Q: The target is the ribonuclease P protein component from Spirochaetaceae, possibly one domain of it: MRKNLTKAEILRSKPEISIVFSSKVVYRTQGLHLRIVENDLGWSRVLFTTPRMFRGAVARNRARRHVREVYRLIKGQLRGHYDMAFVLYPGLYEFSDRFLQVETLLRRAEAIPQS
Q: The starting binder is a nanobody: QVQLQESGGGLVMTGGSLRLSCAVSGRTFSIYLMAWFRQAPGKEREFVSGMRWNGSATYSADSVKDRFTISRDKTKNTVYLQMNSLKPEDTAVYYCAALVRRSSPDGDGARGIFYWGQGTQVTVSS

Backbone model:
């Protein structure tokens, strides 16, 4: 059984979520968008959400599960402490696609080591 | 396009070590990331450890983070998984996998595919 993110690692309060979504910089790739801001907490927080147009509870849950799993694999490489919102779009993406989506956006945001 | 051949699996006692090898051939310049996955009976295949092909980052599942190390021999195009302090719950078929980027219709490169090896059995006994 895989370990979940701790409660402290989940971005959940409306004011804090609003701050992240107010960022003018959005990192985008097909299937995934990222908003990311530095925080001063000493650890990172993350939200995984789907837009209203993403139909189907099973498909949404699968997408969230894959992206959350990928994030858990990559988070040890974060170079700083961030509040992050991932917006997951539909597109019949497999785990391999979600891995590339998350890793690419975090690289472009300079949040993990560059190539 | 990419061919993968695992070796080094076997039976080992709890607390023991094994080193898995994965020989990589074909269009190796297209590889973005190499990874090891494992699958125990009745469970989903799970990511164990991975590394960018150029070595600039490595990733590990929490359950193996301090016990398993992924590495690559650039001269032989061989990827290794050094498994230390093995536990019975590490018993699984281990698969080498290569993540290759694919062109997408909009050209952003967000699609990928894993090429898979045949798997090698690792059994950890008490």
């Amino acid at each position: 059984m895989r370990k979940n993110l701790t409660k402290a690692e989940i971005l959940r309060s409306k004011p804090e979520i609003s701050i992240v979504f107010s960022s003018k910089v959005v990192y985008r790739t097909q299937g995934l968008h990222l908003r990311i801001v530095e925080n001063d907490l000493g650890w990172s927080r993350v939200l995984f959400t789907t837009p209203r147009m993403f139909r189907g509870a099973v498909a949404r849950n699968r997408a969230r599960r894959h992206v959350r799993e990928v994030y858990r694999l990559i988070k040890g490489q974060l170079r700083g402490h961030y509040d992050m919102a991932f917006v997951l779009y539909p597109g019949l993406y497999e785990f391999s696609d979600r891995f590339l989506q998350v890793e690419t956006l975090l690289r472009r945001a300079e949040a993990i080591p560059q190539s | 396009q990419v061919q993968l051949q695992e070796s080094g699996g076997g039976l080992v006692m709890t607390g023991g070590s094994l080193r898995l090898s994965c020989a990589v051939s074909g269009r190796t310049f297209s590889i973005y990331l190499m990874a090891w996955f494992r699958q125990a009976p009745g469970k989903e295949r799970e990511f164990v450890s991975g590394m960018r092909w150029n070595g600039s980052a490595t990733y590990s599942a929490d359950s193996v983070k301090d016990r398993f190390t992924i590495s690559r021999d650039k001269t032989k195009n061989t990827v290794y998984l050094q498994m230390n302090s093995l536990k019975p719950e590490d018993t699984a078929v281990y698969y080498c996998a290569a993540l290759v980027r694919r062109s997408s219709p909009d050209g952003d490169g967000a699609r990928g595919i894993f090429y898979w090896g045949q798997g090698t059995q690792v059994t950890v006994s008490s």
Q: Where does it sit?

A: Both chains are numbered sequentially as shown, not by an antibody scheme. The structures and outcomes here are all computed from models of the two chains together; none is a measurement. In the starting model, the nanobody covers a greasy helical patch of the target, Leu73, Ile74, Phe95, Phe99 and Leu100, bordered by Glu103, Arg107 and Asp97. Binder Tyr59 lies across much of the patch, while the long CDR3 loop reaches the target's Thr29, Gln30, Ser96 and Asp97.

Q: Take Tyr32→Ile in CDR1 with Arg52→Tyr in CDR2. Is this variant a poorer binder of the target than the working design?

A: Yes, a far poorer one is predicted, and the starting design stays. Tyr32 touches target Leu100 and Glu103 and hydrogen-bonds to Glu103; Arg52 forms a salt bridge with the same glutamate. The variant's model gives no dependable placement. Isoleucine probably hurts because its side chain cannot hydrogen-bond, but the two mutations are not separated.

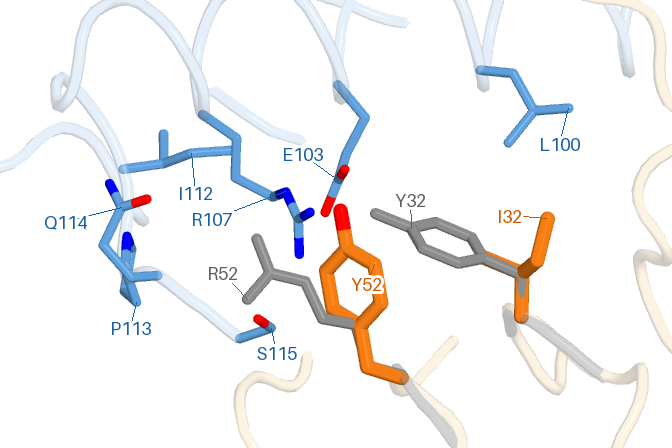
Tyr32→Ile and Arg52→Tyr laid onto the earlier pose, near target Leu100, Glu103 and Arg107 (old side chains gray, new orange, target blue). Each close-up shows one of several predicted models, with close polar atoms joined by dashes; some don't hold up in repeat predictions, and the text doesn't count them.

Q: Next, Thr58→Phe in CDR2 and Gly112→Phe in CDR3. Is the variant a weaker or stronger partner for the target?

A: Much weaker, by prediction, so the working design is unchanged. Thr58 and Gly112 both use their backbones, Thr58 to hydrogen-bond target Gln77 and Gly112 to hydrogen-bond Ser96 and Asp97. With both mutated, the modelled binding position can't be trusted. Glycine has no side chain, so a bulky ring at 112 may simply not fit.

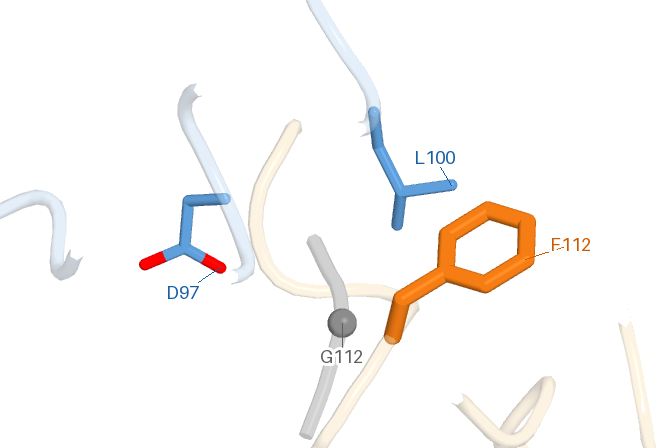
Gly112→Phe laid onto the earlier pose, near target Asp97 and Leu100.

Q: Before I put Asn54→Tyr, Ser56→Ala and Gly112→Met on the order sheet, tell me: do they hurt binding to the target?

A: Yes, predicted binding suffers badly, and the starting design is kept. Asn54 only grazes target Ser115, and Ser56 rests against it. Gly112 has the firmer role, its backbone bonds to Ser96 and Asp97. Methionine again puts bulk where there was none, a likely problem, though any of the three could contribute to the loss of a reliable pose.

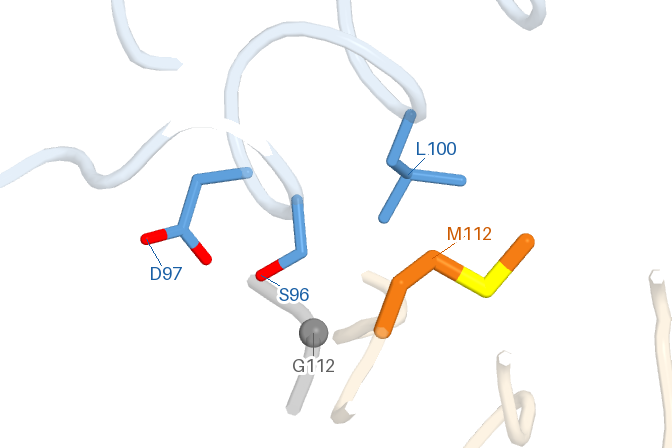
Gly112→Met beside target Ser96, Asp97 and Leu100.

Q: And Ser56→Gln with Gly112→Asp: a poorer binder than the working design?

A: Yes, far poorer in the predictions; nothing is carried forward. Ser56 touches target Ser115, and Gly112 sits by Ser96 and Asp97. Aspartate at 112 adds both size and a negative charge close to the target's own Asp97, which plausibly repels it. No credible interface emerges from the model, so the new contacts are unknown.

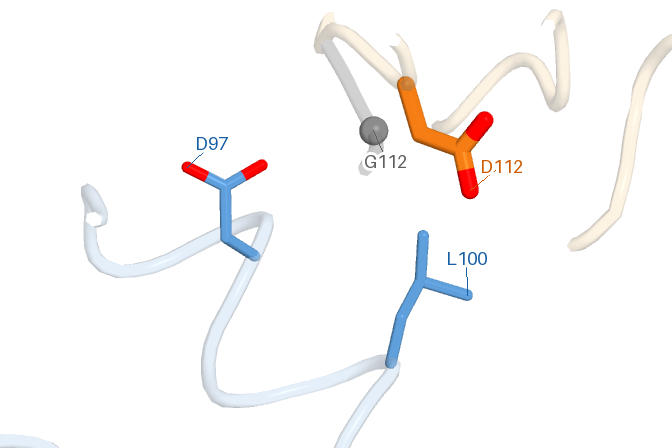
Gly112→Asp laid onto the earlier pose, near target Asp97 and Leu100.

Q: Now Ala57→Thr and Tyr59→Thr, both in CDR2. Weaker or stronger?

A: Much weaker, it is predicted, and the working design stands. Ala57 makes only slight contact with target Gln77. Tyr59 does far more: it covers Leu73, Ile74, Gln77, Phe99 and Glu103 and hydrogen-bonds to Glu103. Threonine is small and has no ring, so it probably cannot cover that surface. The modelled complex loses its definite arrangement.

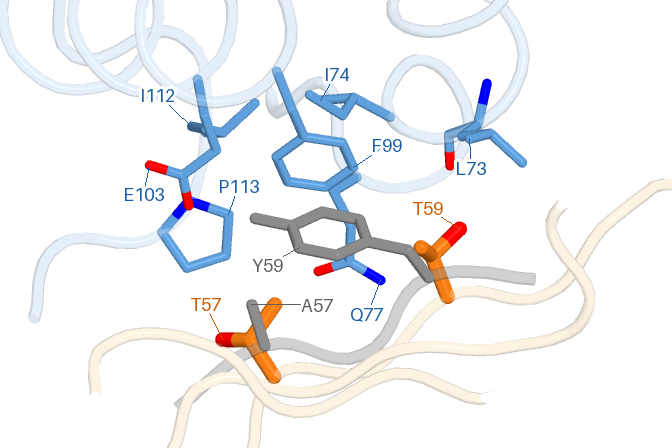
Ala57→Thr and Tyr59→Thr laid onto the earlier pose, near target Leu73, Ile74, Gln77, Phe99 and Glu103.

Q: Ser56→Ala, Gly112→Ser and Phe114→Tyr together: do they hurt binding?

A: Yes, severely, according to the prediction, and the starting design remains. Here the changes are small. Ser56 touches target Ser115, Gly112 bonds through its backbone to Ser96 and Asp97, and Phe114 leans on Ser96. Even serine gives position 112 a side chain it lacked, which may matter, but the trio can't be untangled and the pose is unreliable.

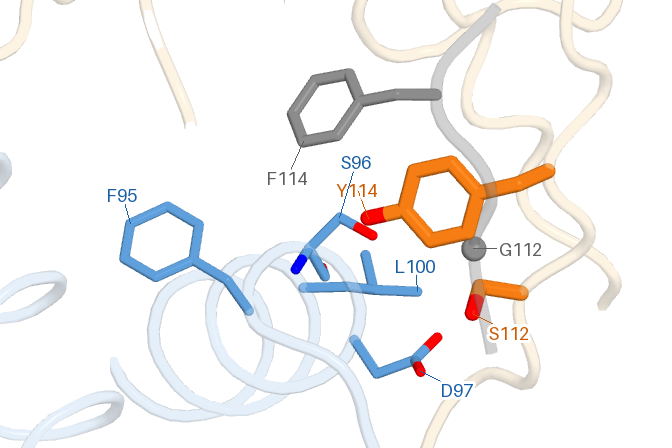
Gly112→Ser and Phe114→Tyr beside target Phe95, Ser96, Asp97 and Leu100.

Q: Ser56→Trp with Tyr59→His. Is this variant a poorer binder than the working design?

A: Yes, much poorer as predicted, so no change is kept. Ser56 moves from a small contact with target Ser115 to a large ring, and Tyr59 gives up its broad cover of Leu73, Ile74 and Phe99. Histidine is smaller and more polar than tyrosine, a likely drawback on a greasy patch. The model finds no convincing way to dock the pair.

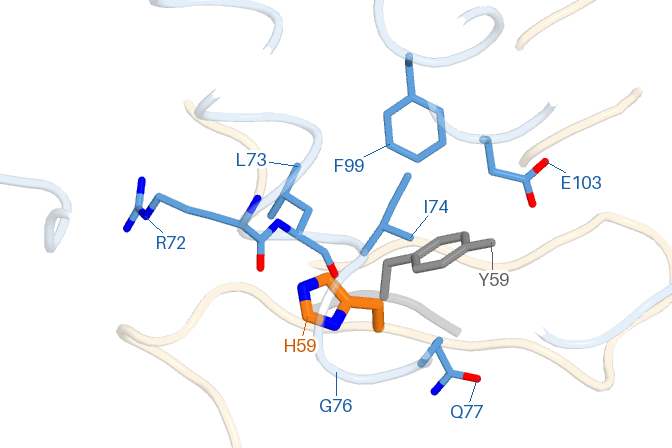
Tyr59→His laid onto the earlier pose, near target Leu73, Ile74, Gln77, Phe99 and Glu103.

Q: What about Ser56→Thr and Leu99→Lys: a weaker or stronger partner?

A: Far weaker, the models suggest, and the working design holds. Ser56→Thr is a modest change beside target Ser115. Leu99, in CDR3, rests on the target's Leu100, and lysine swaps that greasy contact for a charged one, probably a poor match. The resulting complex is too uncertain to read contacts from.

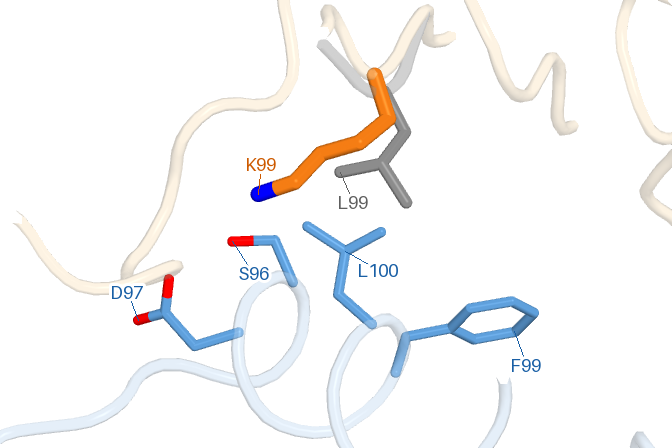
Leu99→Lys laid onto the earlier pose, near target Ser96, Asp97, Phe99 and Leu100.

Q: Before I put Tyr32→His and Gly107→Pro on the order sheet: do they hurt binding to the target?

A: No, they are predicted to help, and this variant becomes the working design. His32 still touches target Leu100 and hydrogen-bonds to Glu103, probably because histidine, like tyrosine, is both aromatic and polar. Position 107, in CDR3, has no steady contact before or after. Nearby, Ala110 shifts from Thr29 to Leu100. The two mutations share the credit.

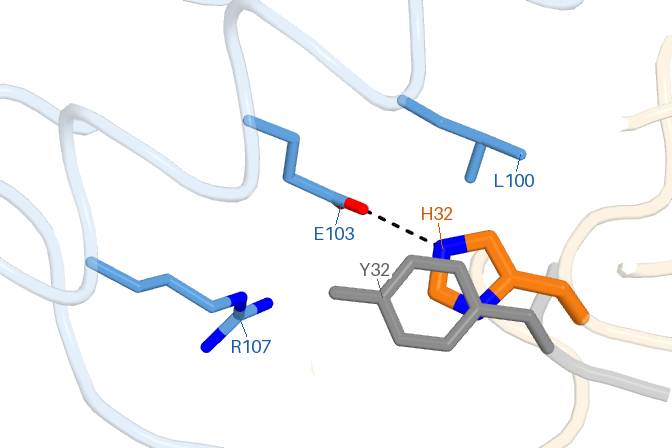
Tyr32→His beside target Leu100, Glu103 and Arg107.

Q: On that new background, Arg52→Gln, Gly109→His and Phe114→Tyr. A poorer binder?

A: Yes, a far poorer one is predicted, and the His32/Pro107 design stays. Arg52 has a salt bridge to target Glu103 but also sits near the like-charged Arg107. Gly109 skims Thr29 and Gln30, and Phe114 touches Phe95 and Ser96. With no dependable pose, the contacts don't show which mutation does the damage.

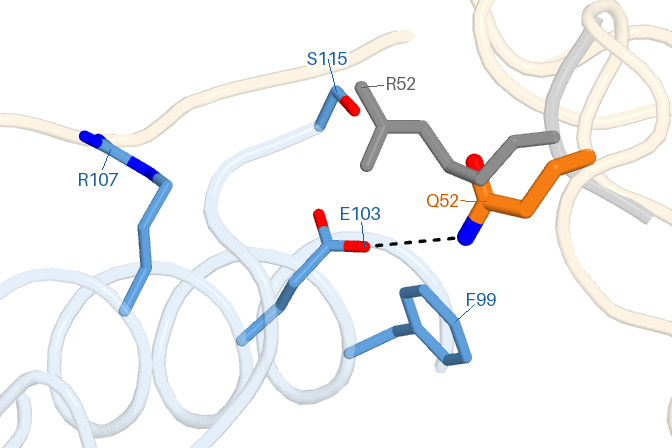
Arg52→Gln beside target Phe99, Glu103, Arg107 and Ser115.

Q: Arg52→Leu, Gly109→Asp and Ala110→Pro: weaker or stronger?

A: Stronger, by prediction, and all three are carried forward. Leu52 gives up the salt bridge and barely meets target Glu103 and Arg107. In CDR3, Asp109 now rests on Gln30, and Pro110 reaches Thr29, Leu100 and Gln101 where alanine touched only Leu100. The larger side chain at 110 probably helps, but the gain belongs to the set.

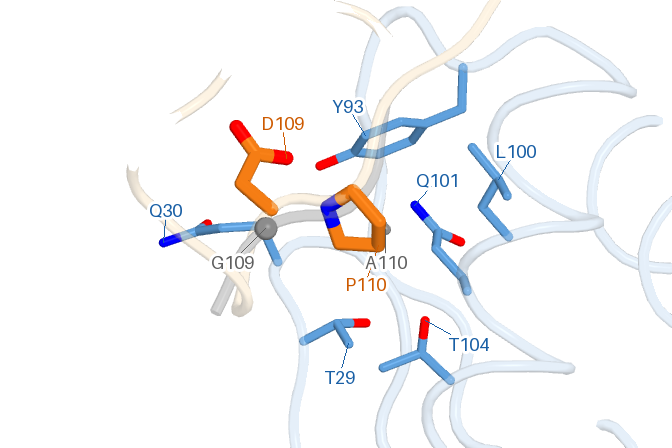
Gly109→Asp and Ala110→Pro beside target Thr29, Gln30, Leu100 and Gln101.

Q: Tyr59→Val with Arg111→His. Does it hurt binding?

A: Yes, predicted binding drops sharply, so the working design is unchanged. Tyr59 still covers target Leu73, Ile74, Gln77 and Phe99 and bonds to Glu103; valine is greasy but small, with no ring or hydroxyl, so it likely falls short. Arg111 touches Tyr93 and Asp97, and its loss may add to the harm. The model offers no firm pose.

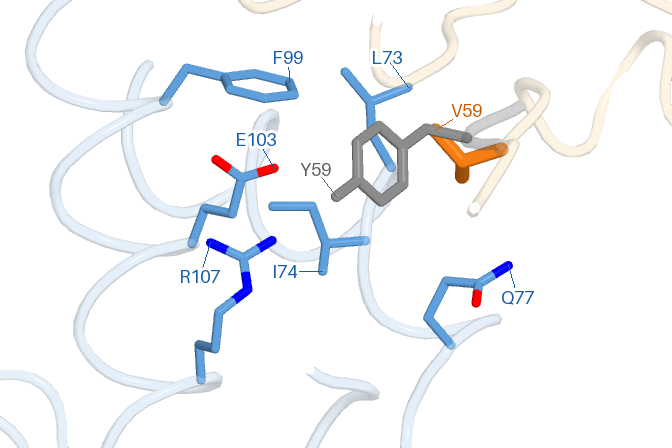
Tyr59→Val laid onto the earlier pose, near target Leu73, Ile74, Gln77, Phe99 and Glu103.

Q: Tyr59→His again, now with Gly112→Pro. Is the variant poorer than the working design?

A: Yes, and by a wide margin in the predictions; neither mutation is kept. His59 has a different companion this time, yet the placement is again untrustworthy. Gly112 still bonds through its backbone to target Ser96 and Asp97, and rigid proline is probably a bad substitute for flexible glycine. The two effects remain mixed.

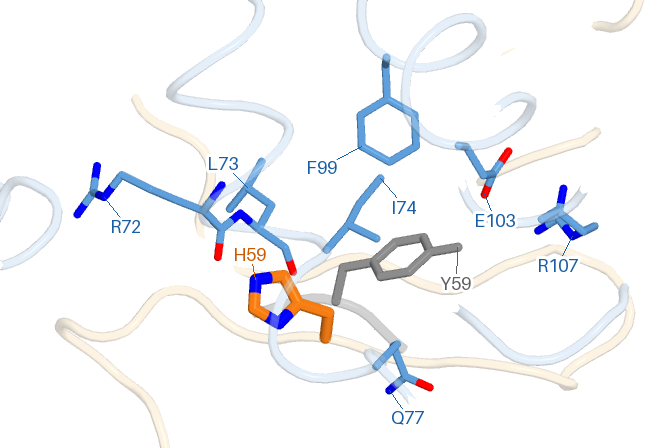
Tyr59→His laid onto the earlier pose, near target Leu73, Ile74, Gln77, Phe99 and Glu103.

Q: Asn54→Asp and Pro110→Val: a weaker or stronger partner?

A: Stronger, it is predicted, and both become part of the working design. Asp54 still only brushes target Ser115. Val110 keeps proline's contacts with Thr29, Leu100 and Gln101 and adds Thr104, so a greasy side chain seems to suit this spot. Thr58 loses its backbone bond to Gln77, evidently a tolerable cost. The pair isn't separated.

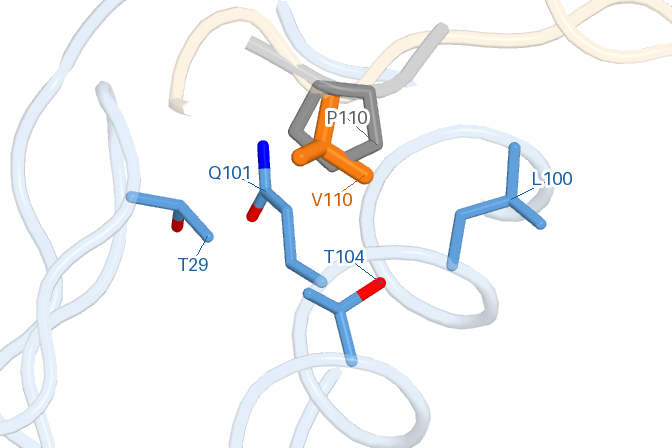
Pro110→Val beside target Thr29, Leu100, Gln101 and Thr104.

Q: Ser56→Gly, Arg101→Pro and Phe114→Lys. Before they go on the order sheet, do they hurt?

A: Yes, a large loss is predicted, and the working design stays. Ser56 matters little here, barely meeting target Ser115. Arg101 loses its contact with Leu100 and its salt bridge to Glu103, since proline has no charge. Lys114 gains a salt bridge to Glu94 and a hydrogen bond to Ser96 but leaves Phe95. The new bonds apparently don't compensate.

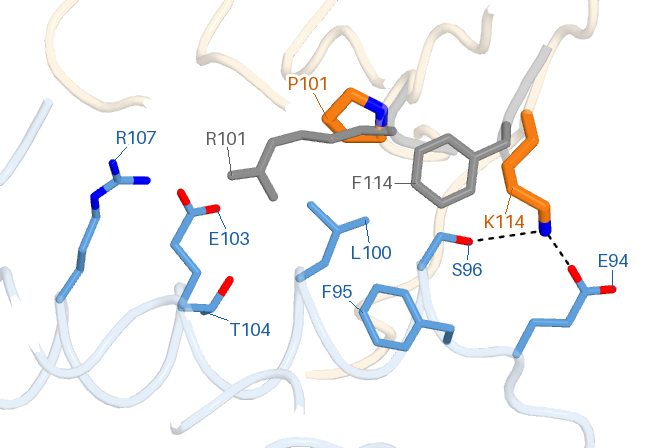
Arg101→Pro and Phe114→Lys beside target Glu94, Phe95, Ser96, Leu100 and Glu103.

Q: Leu99→Ile and Arg111→Gln look gentle. Is this a poorer binder?

A: Yes, far poorer as predicted, so neither is adopted. Ile99 keeps target Ser96 and Leu100 but loses Phe99, perhaps because its branched shape fits differently. Gln111 lets go of Tyr93 and only grazes Asp97. Gly112 also loses its backbone bond to Ser96. Which change leads is unclear.

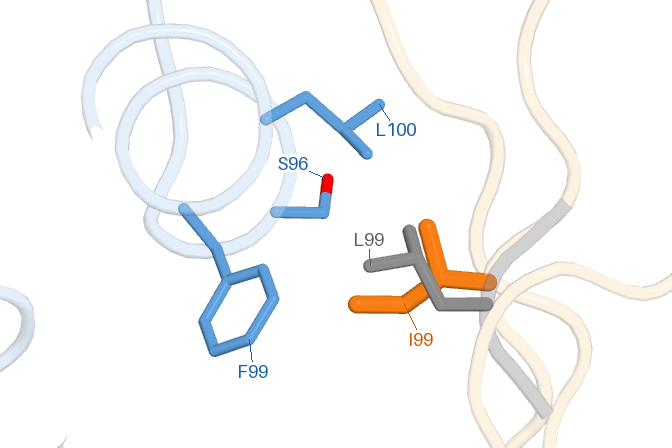
Leu99→Ile beside target Ser96, Phe99 and Leu100.

Q: Leu33→Asp in CDR1 and Gly112→Val in CDR3: weaker or stronger?

A: Much weaker, the predictions say, and the working design is kept. Leu33 rests on the target's Phe99, where a charged aspartate is probably unwelcome. Valine adds bulk at 112, by Ser96 and Asp97. The pose is no longer reliable, and the blame can't be divided.

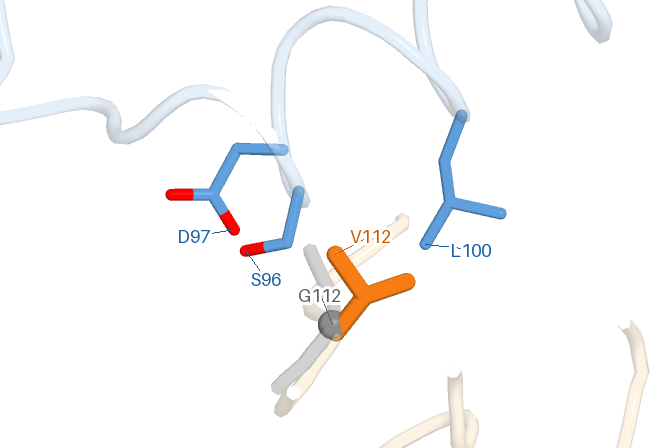
Gly112→Val laid onto the earlier pose, near target Ser96, Asp97 and Leu100.

Q: So which design ends up best?

A: The one carrying His32, Leu52, Asp54, Pro107, Asp109 and Val110, predicted to bind far better than the start: QVQLQESGGGLVMTGGSLRLSCAVSGRTFSIHLMAWFRQAPGKEREFVSGMLWDGSATYSADSVKDRFTISRDKTKNTVYLQMNSLKPEDTAVYYCAALVRRSSPDPDDVRGIFYWGQGTQVTVSS

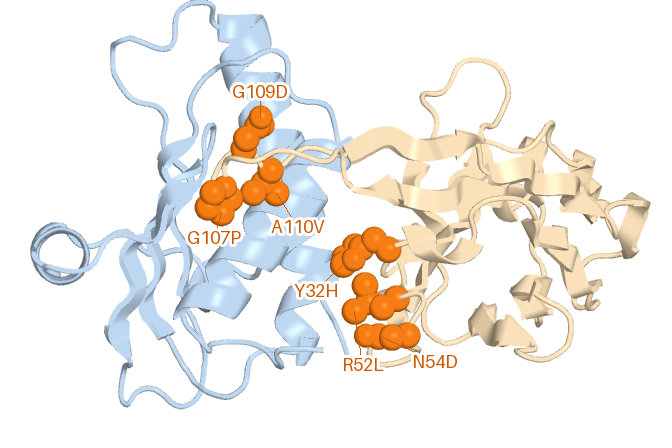
The whole final complex, target pale blue and binder pale orange, with the side chains that differ from the start as orange spheres.

Q: What does this target want from a binder?

A: The predictions favor a greasy, partly aromatic core with polar contacts at its edge. Tyrosine at 59 covers target Leu73, Ile74 and Phe99; threonine, valine and histidine there all come with large losses. Leucines at 33 and 99 and phenylalanine at 114 complete the core, and charge is best avoided at all three. At 110, valine or proline looks better than alanine.

Around the edge, position 32 favors an aromatic side chain that can hydrogen-bond to target Glu103, and arginine at 101 supplies a salt bridge to it. Arginine at 111, by Tyr93 and Asp97, also seems worth keeping. Position 52 can do without its charge, at least in the Leu52 combination.

Keep glycine at 112: all six replacements, small, large, charged or rigid, appear in variants that fare far worse. Still, every variant combines mutations, so these are well-supported suspicions about single positions, not proof, and whether any of these designs really binds is unknown.